# Designing a nanobody against a phage VRR-NUC protein

How can a binder grip a surface crowded with charges of both signs? Burying a charged group costs it its water, and a partner placed to suit one charge may repel the next. The site here, on a VRR-NUC domain protein from an uncultured Caudovirales phage, combines charged helices with strands bearing aromatic and aliphatic side chains. All structures and binding effects below come from prediction, not experiment.

Target: MLESSFATQIEHLLDLFGWRWCHYQPAIRQSGTWATPLKGSRGLPDYTATRDGRLVFAEIKGDNGRLSRDQKDWLDLLENTAAEVYVWYPYDLERVKETLR

Starting nanobody: QVQLVESGGGSVQAGGSLRLSCAASGVTLSNYRVGWFRQAPGKQREFVAAISYYDDRIYYADSVKGRFTITRDNAKNTMYLQMDSLKPEDTAVYYCNARDYDTGEGQGKYWGQGTQVTVSS

The two are predicted to dock like this:
């Protein structure tokens, strides 16, 4: 499954279960390459979501996606907080439903 | 089958010391971020200490800096938390944790059963 198709399913679940959420998306740079339009440390998880005192950071990947070093560094530091931290693949979809319900 | 088993908890007077152990089976801890969390009754589970799996970078919560020391013995596949100068506010169930970020939710995220630490004044 493509990451973009999986993202659509995740966003549907976030809406269905009443989360306030944000997805940081890439944009074309002047060089013609894609990059997320953010300043600071690279590798922020794709999704931030909150509901009922819960704070969630989630990175999503397609079937063959891999985490970058920068993404792993962010996840490592976020695990030091009270926030919930996830990396989701399409095969996790049922567990994602349980987590977000 | 992955297991993390905490030991070394108990009761101690304020100012005393305890050493917690977390023995792992079914995983190689050197491949994981490893850490300790604690939960007092009626409170959220809070971060205590961790070792990053890339650079051996060590993190402590501000409330324990200078009093607690996290270490890992890769040959024994065991993580430790040395707790010195203990205070009543350190009273909690202590959980060890191992996290691998290369797999999906529910894979590579493991918790021990917890060990009780009680510090009396």

Numbering is sequential along each chain, not by an antibody scheme. In the starting model, the nanobody's Arg33 and Arg99 form salt bridges with the target's Asp76 and Glu79, while its Asp55 and Asp102 pair with the target's Arg69 and Lys72. Every swap is in the nanobody, and each variant is compared with the reference, the best design so far.

1. Ser52→Thr + Tyr59→Lys + Arg99→Gly is strongly disfavored by the calculation. In the reference, Ser52 hydrogen-bonds to the target's Asp76, Tyr59 rests against its Leu77 and Asn80, and Arg99 holds its Glu79 and Val85 backbone. The variant has no reliable placement, so the damage cannot be apportioned.

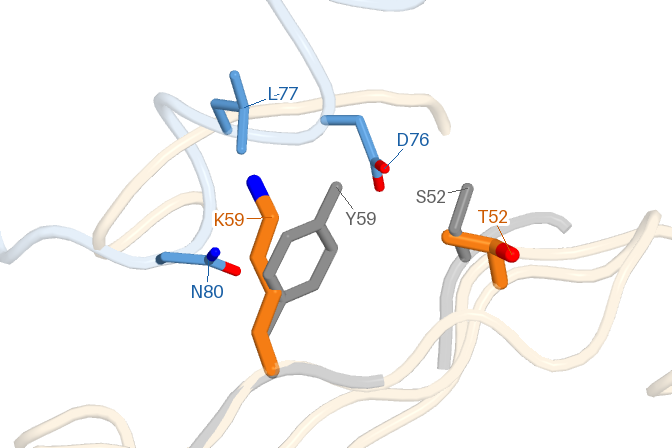
Tyr59→Lys and Ser52→Thr, overlaid on the reference pose near Asp76, Leu77 and Asn80, with old side chains gray, new ones orange and target residues blue. Here and below, any dashes link polar atoms that lie close in one sampled model; only those that persist from model to model count as bonds in the text.

2. Gly106→Arg leaves the predicted interaction about the same. This CDR3 glycine only grazes the target's Arg95, whereas arginine lies against both Tyr91 and Arg95. The extra contact may be offset by bringing two positive charges together. The starting design remains the reference.

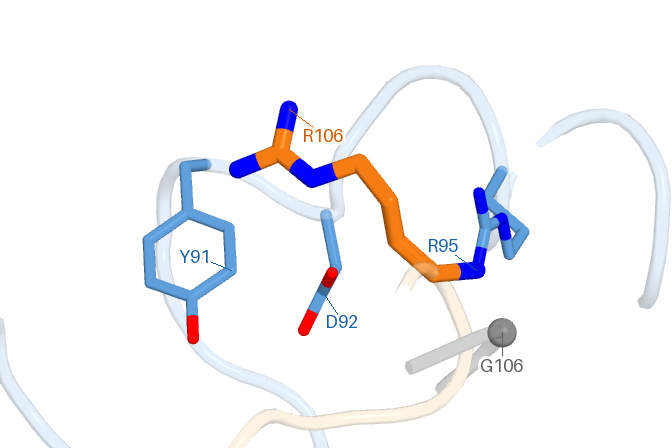
Gly106→Arg beside target Tyr91, Asp92 and Arg95.

3. With Tyr54→Thr + Thr103→Leu + Gln107→Arg, the modelled interaction gets stronger. Thr54 keeps the tyrosine's contact with the target's Lys72 but drops Arg69, and Leu103 stays marginal. Arg107 reaches the target's Tyr91, where glutamine had no steady partner. Nearby, the nanobody's Glu105 and Gly106 gain hydrogen bonds to the target's Val87 and Asp92. A better-seated CDR3 is plausible, though no single swap can be credited. This becomes the reference.

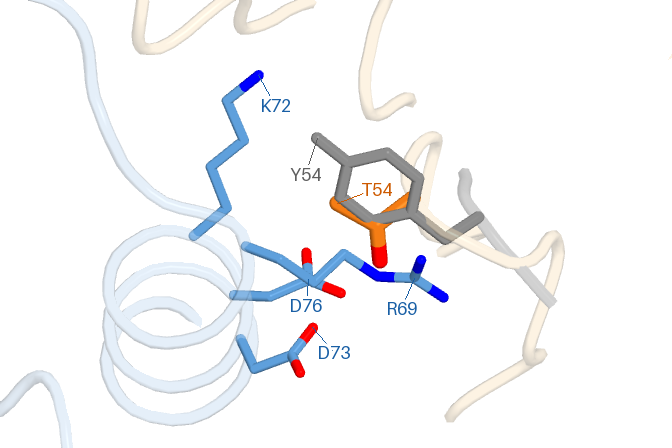
Tyr54→Thr with target Arg69, Lys72, Asp73 and Asp76.

4. The predicted effect of Gly104→Thr is negative. Glycine lightly brushes the target's Val87, Tyr89 and Asp92, while threonine finds no lasting contact. The nanobody's Tyr101 also leaves target Val87, and its Asp102 loses a backbone hydrogen bond to target Tyr89. A branched side chain may disturb the loop's shape.

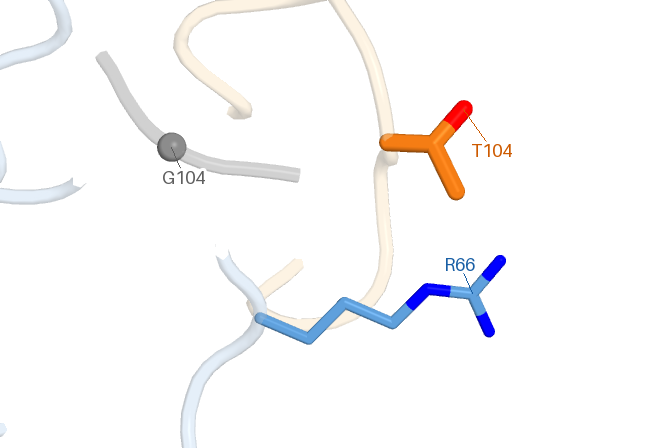
Gly104→Thr near target Arg66, with the reference overlaid on the variant's pose.

5. Tyr101→Ile + Asp102→Ile + Gly106→Tyr weakens the modelled interaction. Ile101 still touches the target's Leu75 and Asp76 but cannot supply tyrosine's hydrogen bond to the Leu75 backbone. Ile102 gives up the salt bridge to target Lys72. Tyr106 finds the target's Glu79 and Val85–Val87 strand, but the pose shifts and the nanobody's Glu105 loses its backbone pairing there. The new contacts apparently fail to repay the lost ones.

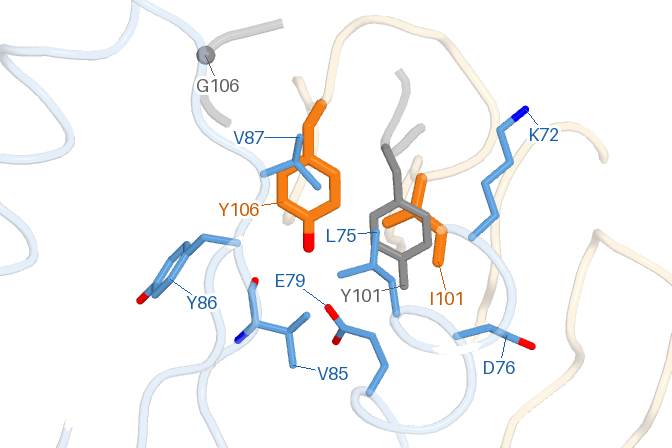
Tyr101→Ile and Gly106→Tyr with target Lys72, Leu75, Asp76, Glu79 and Val85–Val87.

6. For Tyr59→Phe + Tyr101→Asn + Glu105→Tyr, the predicted effect is sharply negative. Phe59 preserves the packing on the target's Leu77 and Asn80, but Asn101 loses tyrosine's hold on Leu75, Asp76 and Val87. Tyr105 lies on the target's Val85 and Tyr86 without glutamate's hydrogen bonds to Val87 and Asp92. The two CDR3 swaps look the likelier causes.

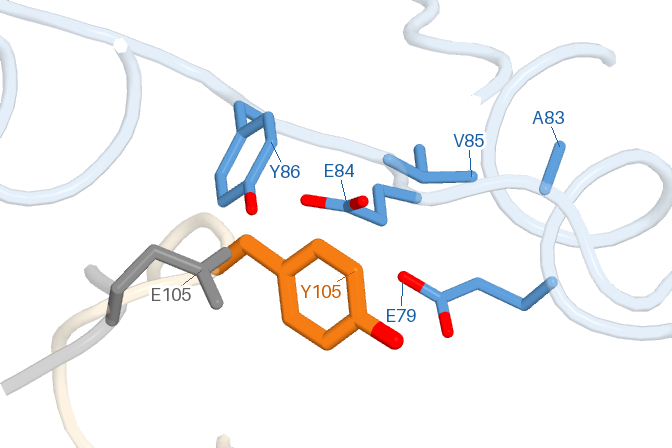
Glu105→Tyr near target Glu79 and Ala83–Tyr86, with the reference overlaid on the variant's pose.

7. Gly106→Ser is favored by the calculation. Serine keeps glycine's backbone hydrogen bond to the target's Asp92 and adds a second through its hydroxyl. A small, neutral donor seems well suited to a carboxylate with the target's positive Arg95 close by. Ser106 joins the reference.

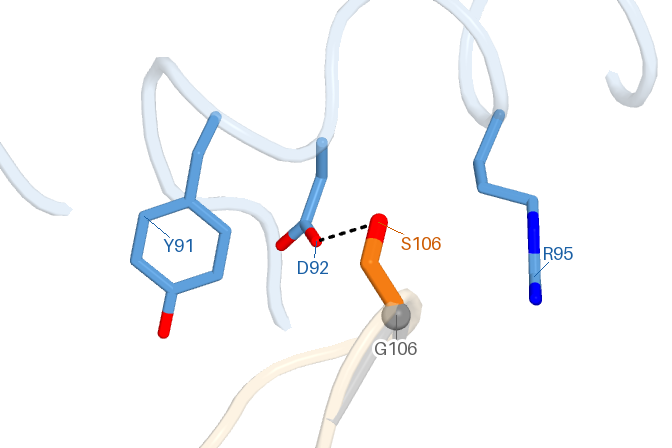
Gly106→Ser beside target Tyr91, Asp92 and Arg95.

8. Gly104→Arg makes the modelled interaction much weaker. Where glycine skimmed the target's Val87, Tyr89, Tyr91 and Asp92, arginine reaches to its Asp63 backbone. The nanobody's Arg99, Tyr101 and Asp102 each lose a hydrogen bond. As with threonine, adding a side chain here appears to unseat the neighbors.

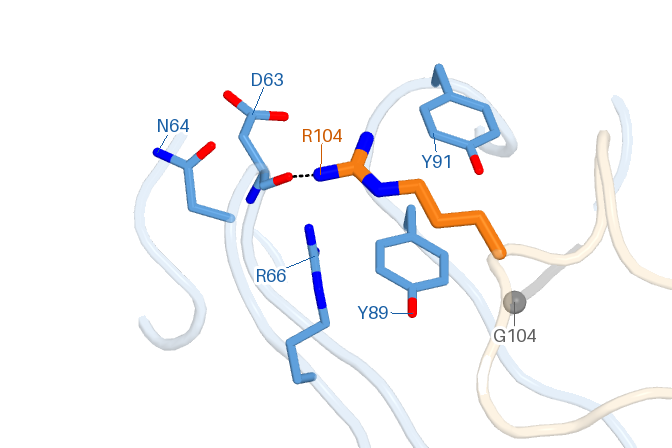
Gly104→Arg among target Asp63, Asn64, Arg66, Tyr89 and Tyr91, with the reference overlaid on the variant's pose.

9. Asp55→Asn + Glu105→Asp + Lys109→Asn has a positive predicted effect. Positions 55 and 109 go from faint contact to nothing steady. Asp105, one carbon shorter than glutamate, gives up packing on the target's Trp88 but keeps the backbone pairing with Val87 and forms a salt bridge with Arg95. In CDR2, the nanobody's Tyr53 gains hydrogen bonds to target Arg69 and Asp73. Either gain could matter, and all three swaps enter the reference.

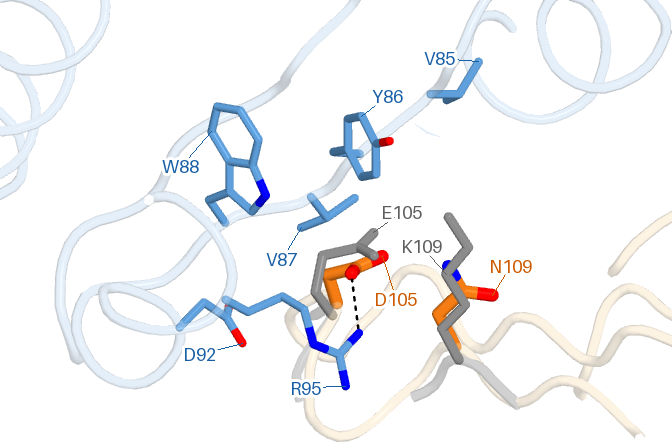
Glu105→Asp and Lys109→Asn with target Val85–Trp88, Asp92 and Arg95.

10. The calculation heavily disfavors Ser52→Trp + Arg99→Lys + Gly104→Pro. No trustworthy pose emerges. Tryptophan puts bulk where serine bonded to the target's Asp76, lysine offers Glu79 fewer hydrogen-bond donors than arginine, and proline constrains a backbone that bonded to target Tyr91. Any of these might contribute.

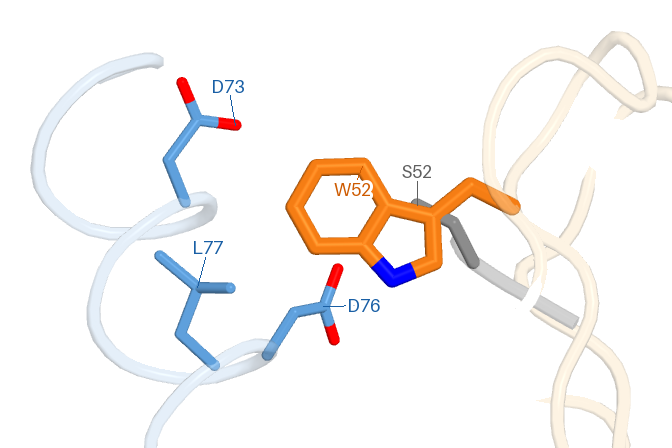
Ser52→Trp near target Asp73, Asp76 and Leu77.

11. With Arg33→Lys + Arg99→Ala + Tyr101→Asn, the modelled interaction gets far weaker. All three original residues touch the target's Glu79, and Arg33 also bonds to its Asp76 and Asn80. The variant cannot be placed with confidence, perhaps because so much of the hold on one helix changes together.

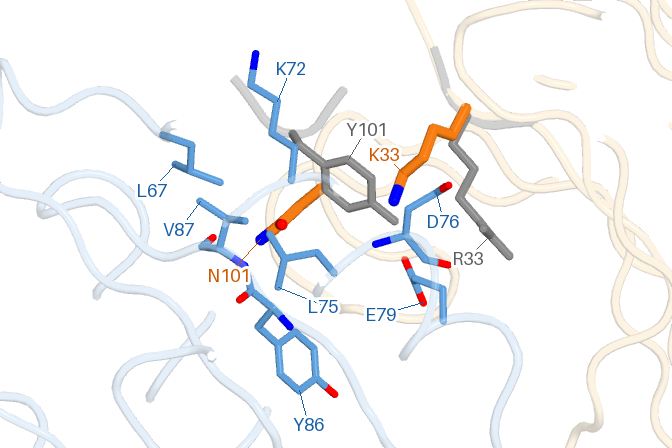
Tyr101→Asn and Arg33→Lys, overlaid on the reference pose near target Lys72, Leu75, Asp76 and Glu79.

12. Arg99→Asn makes little predicted difference. The salt bridge to the target's Glu79 and the hydrogen bond to its Val85 backbone both go. Meanwhile, the nanobody's Tyr101, Asp102 and Leu103 regain contacts with target Val87, Tyr89 and Tyr91, which may compensate. A conspicuous salt bridge can thus be dispensable, and losing it need not explain the earlier setbacks. The reference keeps Arg99.

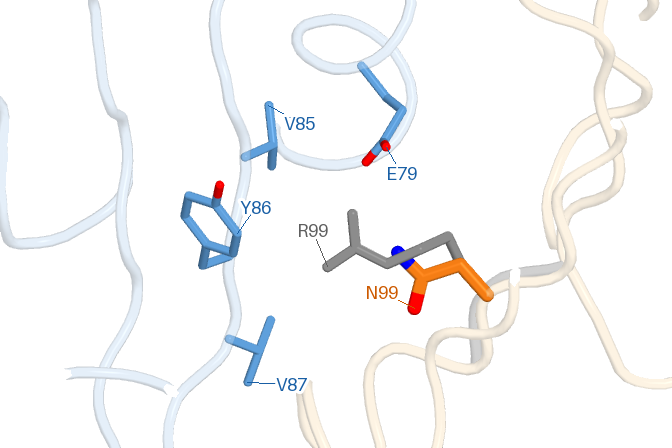
Arg99→Asn beside target Glu79 and Val85–Val87.

13. Tyr53→Lys + Gly104→Met + Arg107→Phe has a large negative predicted effect. The swaps remove a ring that engaged the target's Arg69, Lys72, Asp73 and Asp76, and alter two residues touching its Tyr91. With no dependable pose, the cause is uncertain, though a side chain at 104 has been costly before.

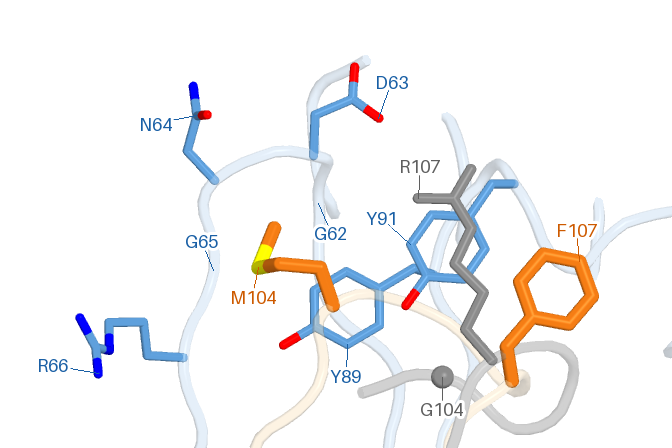
Gly104→Met and Arg107→Phe, overlaid on the reference pose near target Gly62–Arg66, Tyr89 and Tyr91.

14. Arg99→Gly + Tyr101→Lys + Ser106→Asp is strongly disfavored, and the model settles on no convincing complex. Arg99's contacts with the target's Glu79 are given up, lysine replaces a ring lying against target Lys72, and aspartate replaces a donor to target Asp92. Repulsion at those last two spots is a reasonable guess.

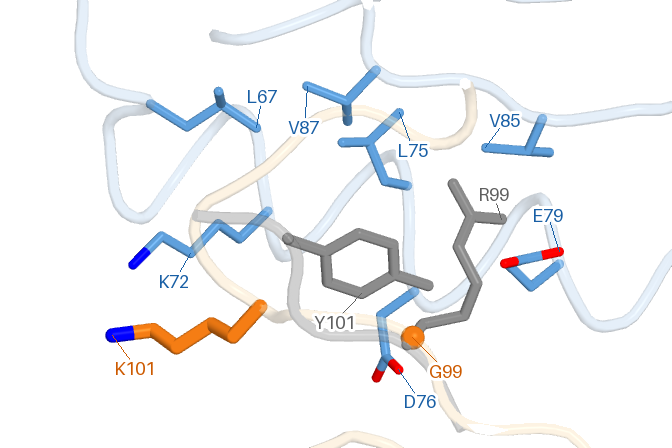
Tyr101→Lys and Arg99→Gly, overlaid on the reference pose near target Lys72, Leu75, Asp76, Glu79 and Val85.

15. After Tyr53→Gln + Gly104→Lys + Ser106→Trp, the modelled interaction is much weaker. Gln53 trades tyrosine's broad contact for a backbone hydrogen bond to the target's Asp76. Lys104 loses the bond to target Tyr91, and Trp106 merely brushes that residue, abandoning serine's bonds to Asp92. Both CDR2 and CDR3 appear to lose their footing.

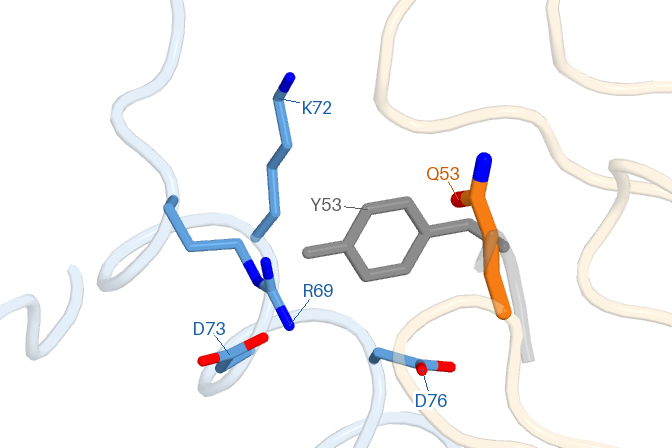
Tyr53→Gln with target Arg69, Lys72, Asp73 and Asp76.

16. The predicted effect of Arg33→Leu + Tyr53→Phe + Tyr101→His is steeply negative. The three residues leave the target's Arg69–Asn80 helix as the nanobody adopts a different pose. Leu33 meets target Trp34, Phe53 meets Ser5 and Ile60, and His101 meets Asp46, Ile60 and Lys61. Keeping rings at 53 and 101 is evidently not enough when both hydroxyls and Arg33 are gone.

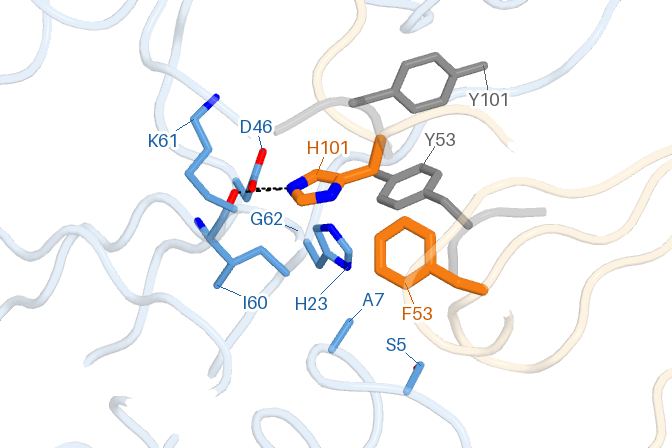
Tyr101→His and Tyr53→Phe near target Ser5, Asp46, Ile60 and Lys61, with the reference overlaid on the variant's pose.

17. Arg33→Tyr + Ala50→Arg + Tyr59→Phe is disfavored by the calculation. Arg50, replacing an alanine that hardly reached the target, takes over Arg33's contacts with the target's Asp76, Glu79 and Asn80, while Tyr33 rests on Asp76. But Phe59 cannot hydrogen-bond to Asp76, and the nanobody's Tyr53 lets go of target Arg69 and Lys72. Relocating the arginine seems to preserve only part of the network.

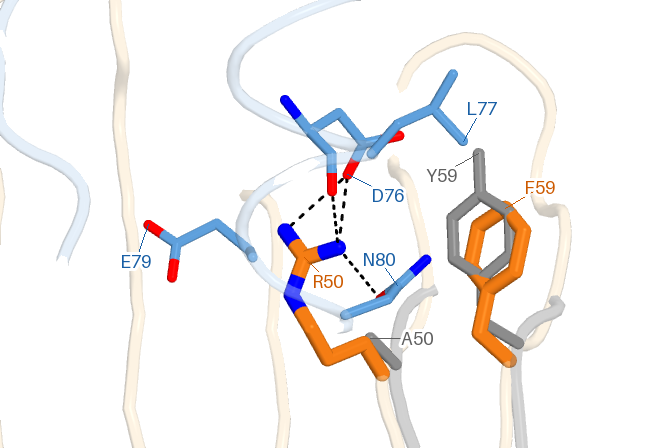
Tyr59→Phe and Ala50→Arg with target Asp76, Leu77, Glu79 and Asn80.

The best design overall is variant 9, which carries Tyr54→Thr + Asp55→Asn + Thr103→Leu + Glu105→Asp + Gly106→Ser + Gln107→Arg + Lys109→Asn. Its predicted interaction is far stronger than the starting design's, and its interface is modelled with confidence.

Final nanobody: QVQLVESGGGSVQAGGSLRLSCAASGVTLSNYRVGWFRQAPGKQREFVAAISYTNDRIYYADSVKGRFTITRDNAKNTMYLQMDSLKPEDTAVYYCNARDYDLGDSRGNYWGQGTQVTVSS

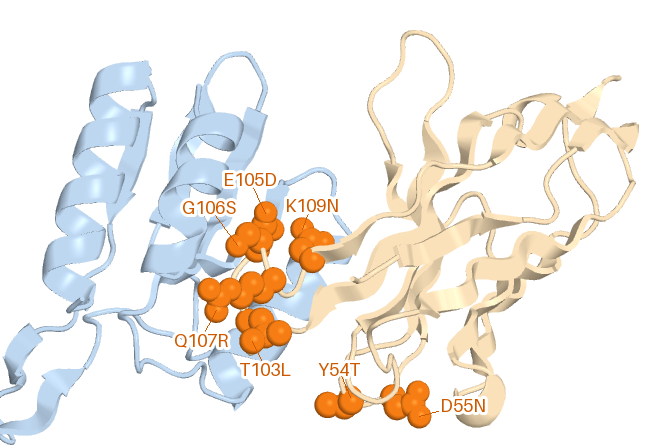
The final complex, target pale blue and nanobody pale orange, with side chains that differ from the start as orange spheres.

On the target's Arg69–Asn80 helix, the predictions favor side chains that both pack and hydrogen-bond. The nanobody's Arg33, Ser52 and Tyr59 converge on target Asp76, Tyr53 and Tyr101 lie along the helix, and Asp102 pairs with target Lys72. These positions changed only in combinations, so their individual worth is uncertain. Position 99 accepts asparagine as well as arginine.

Around the target's Val87, Tyr91, Asp92 and Arg95, the predictions favor a compact CDR3: glycine at 104 and a small hydrogen-bond donor at 106, both supported by single swaps. Aspartate at 105, facing target Arg95, and arginine at 107, against target Tyr91, arrived within favored combinations. The calculations argue against adding a side chain at 104, combining bulk at 105 or 106 with other swaps, and stripping several polar contacts from the helix at once.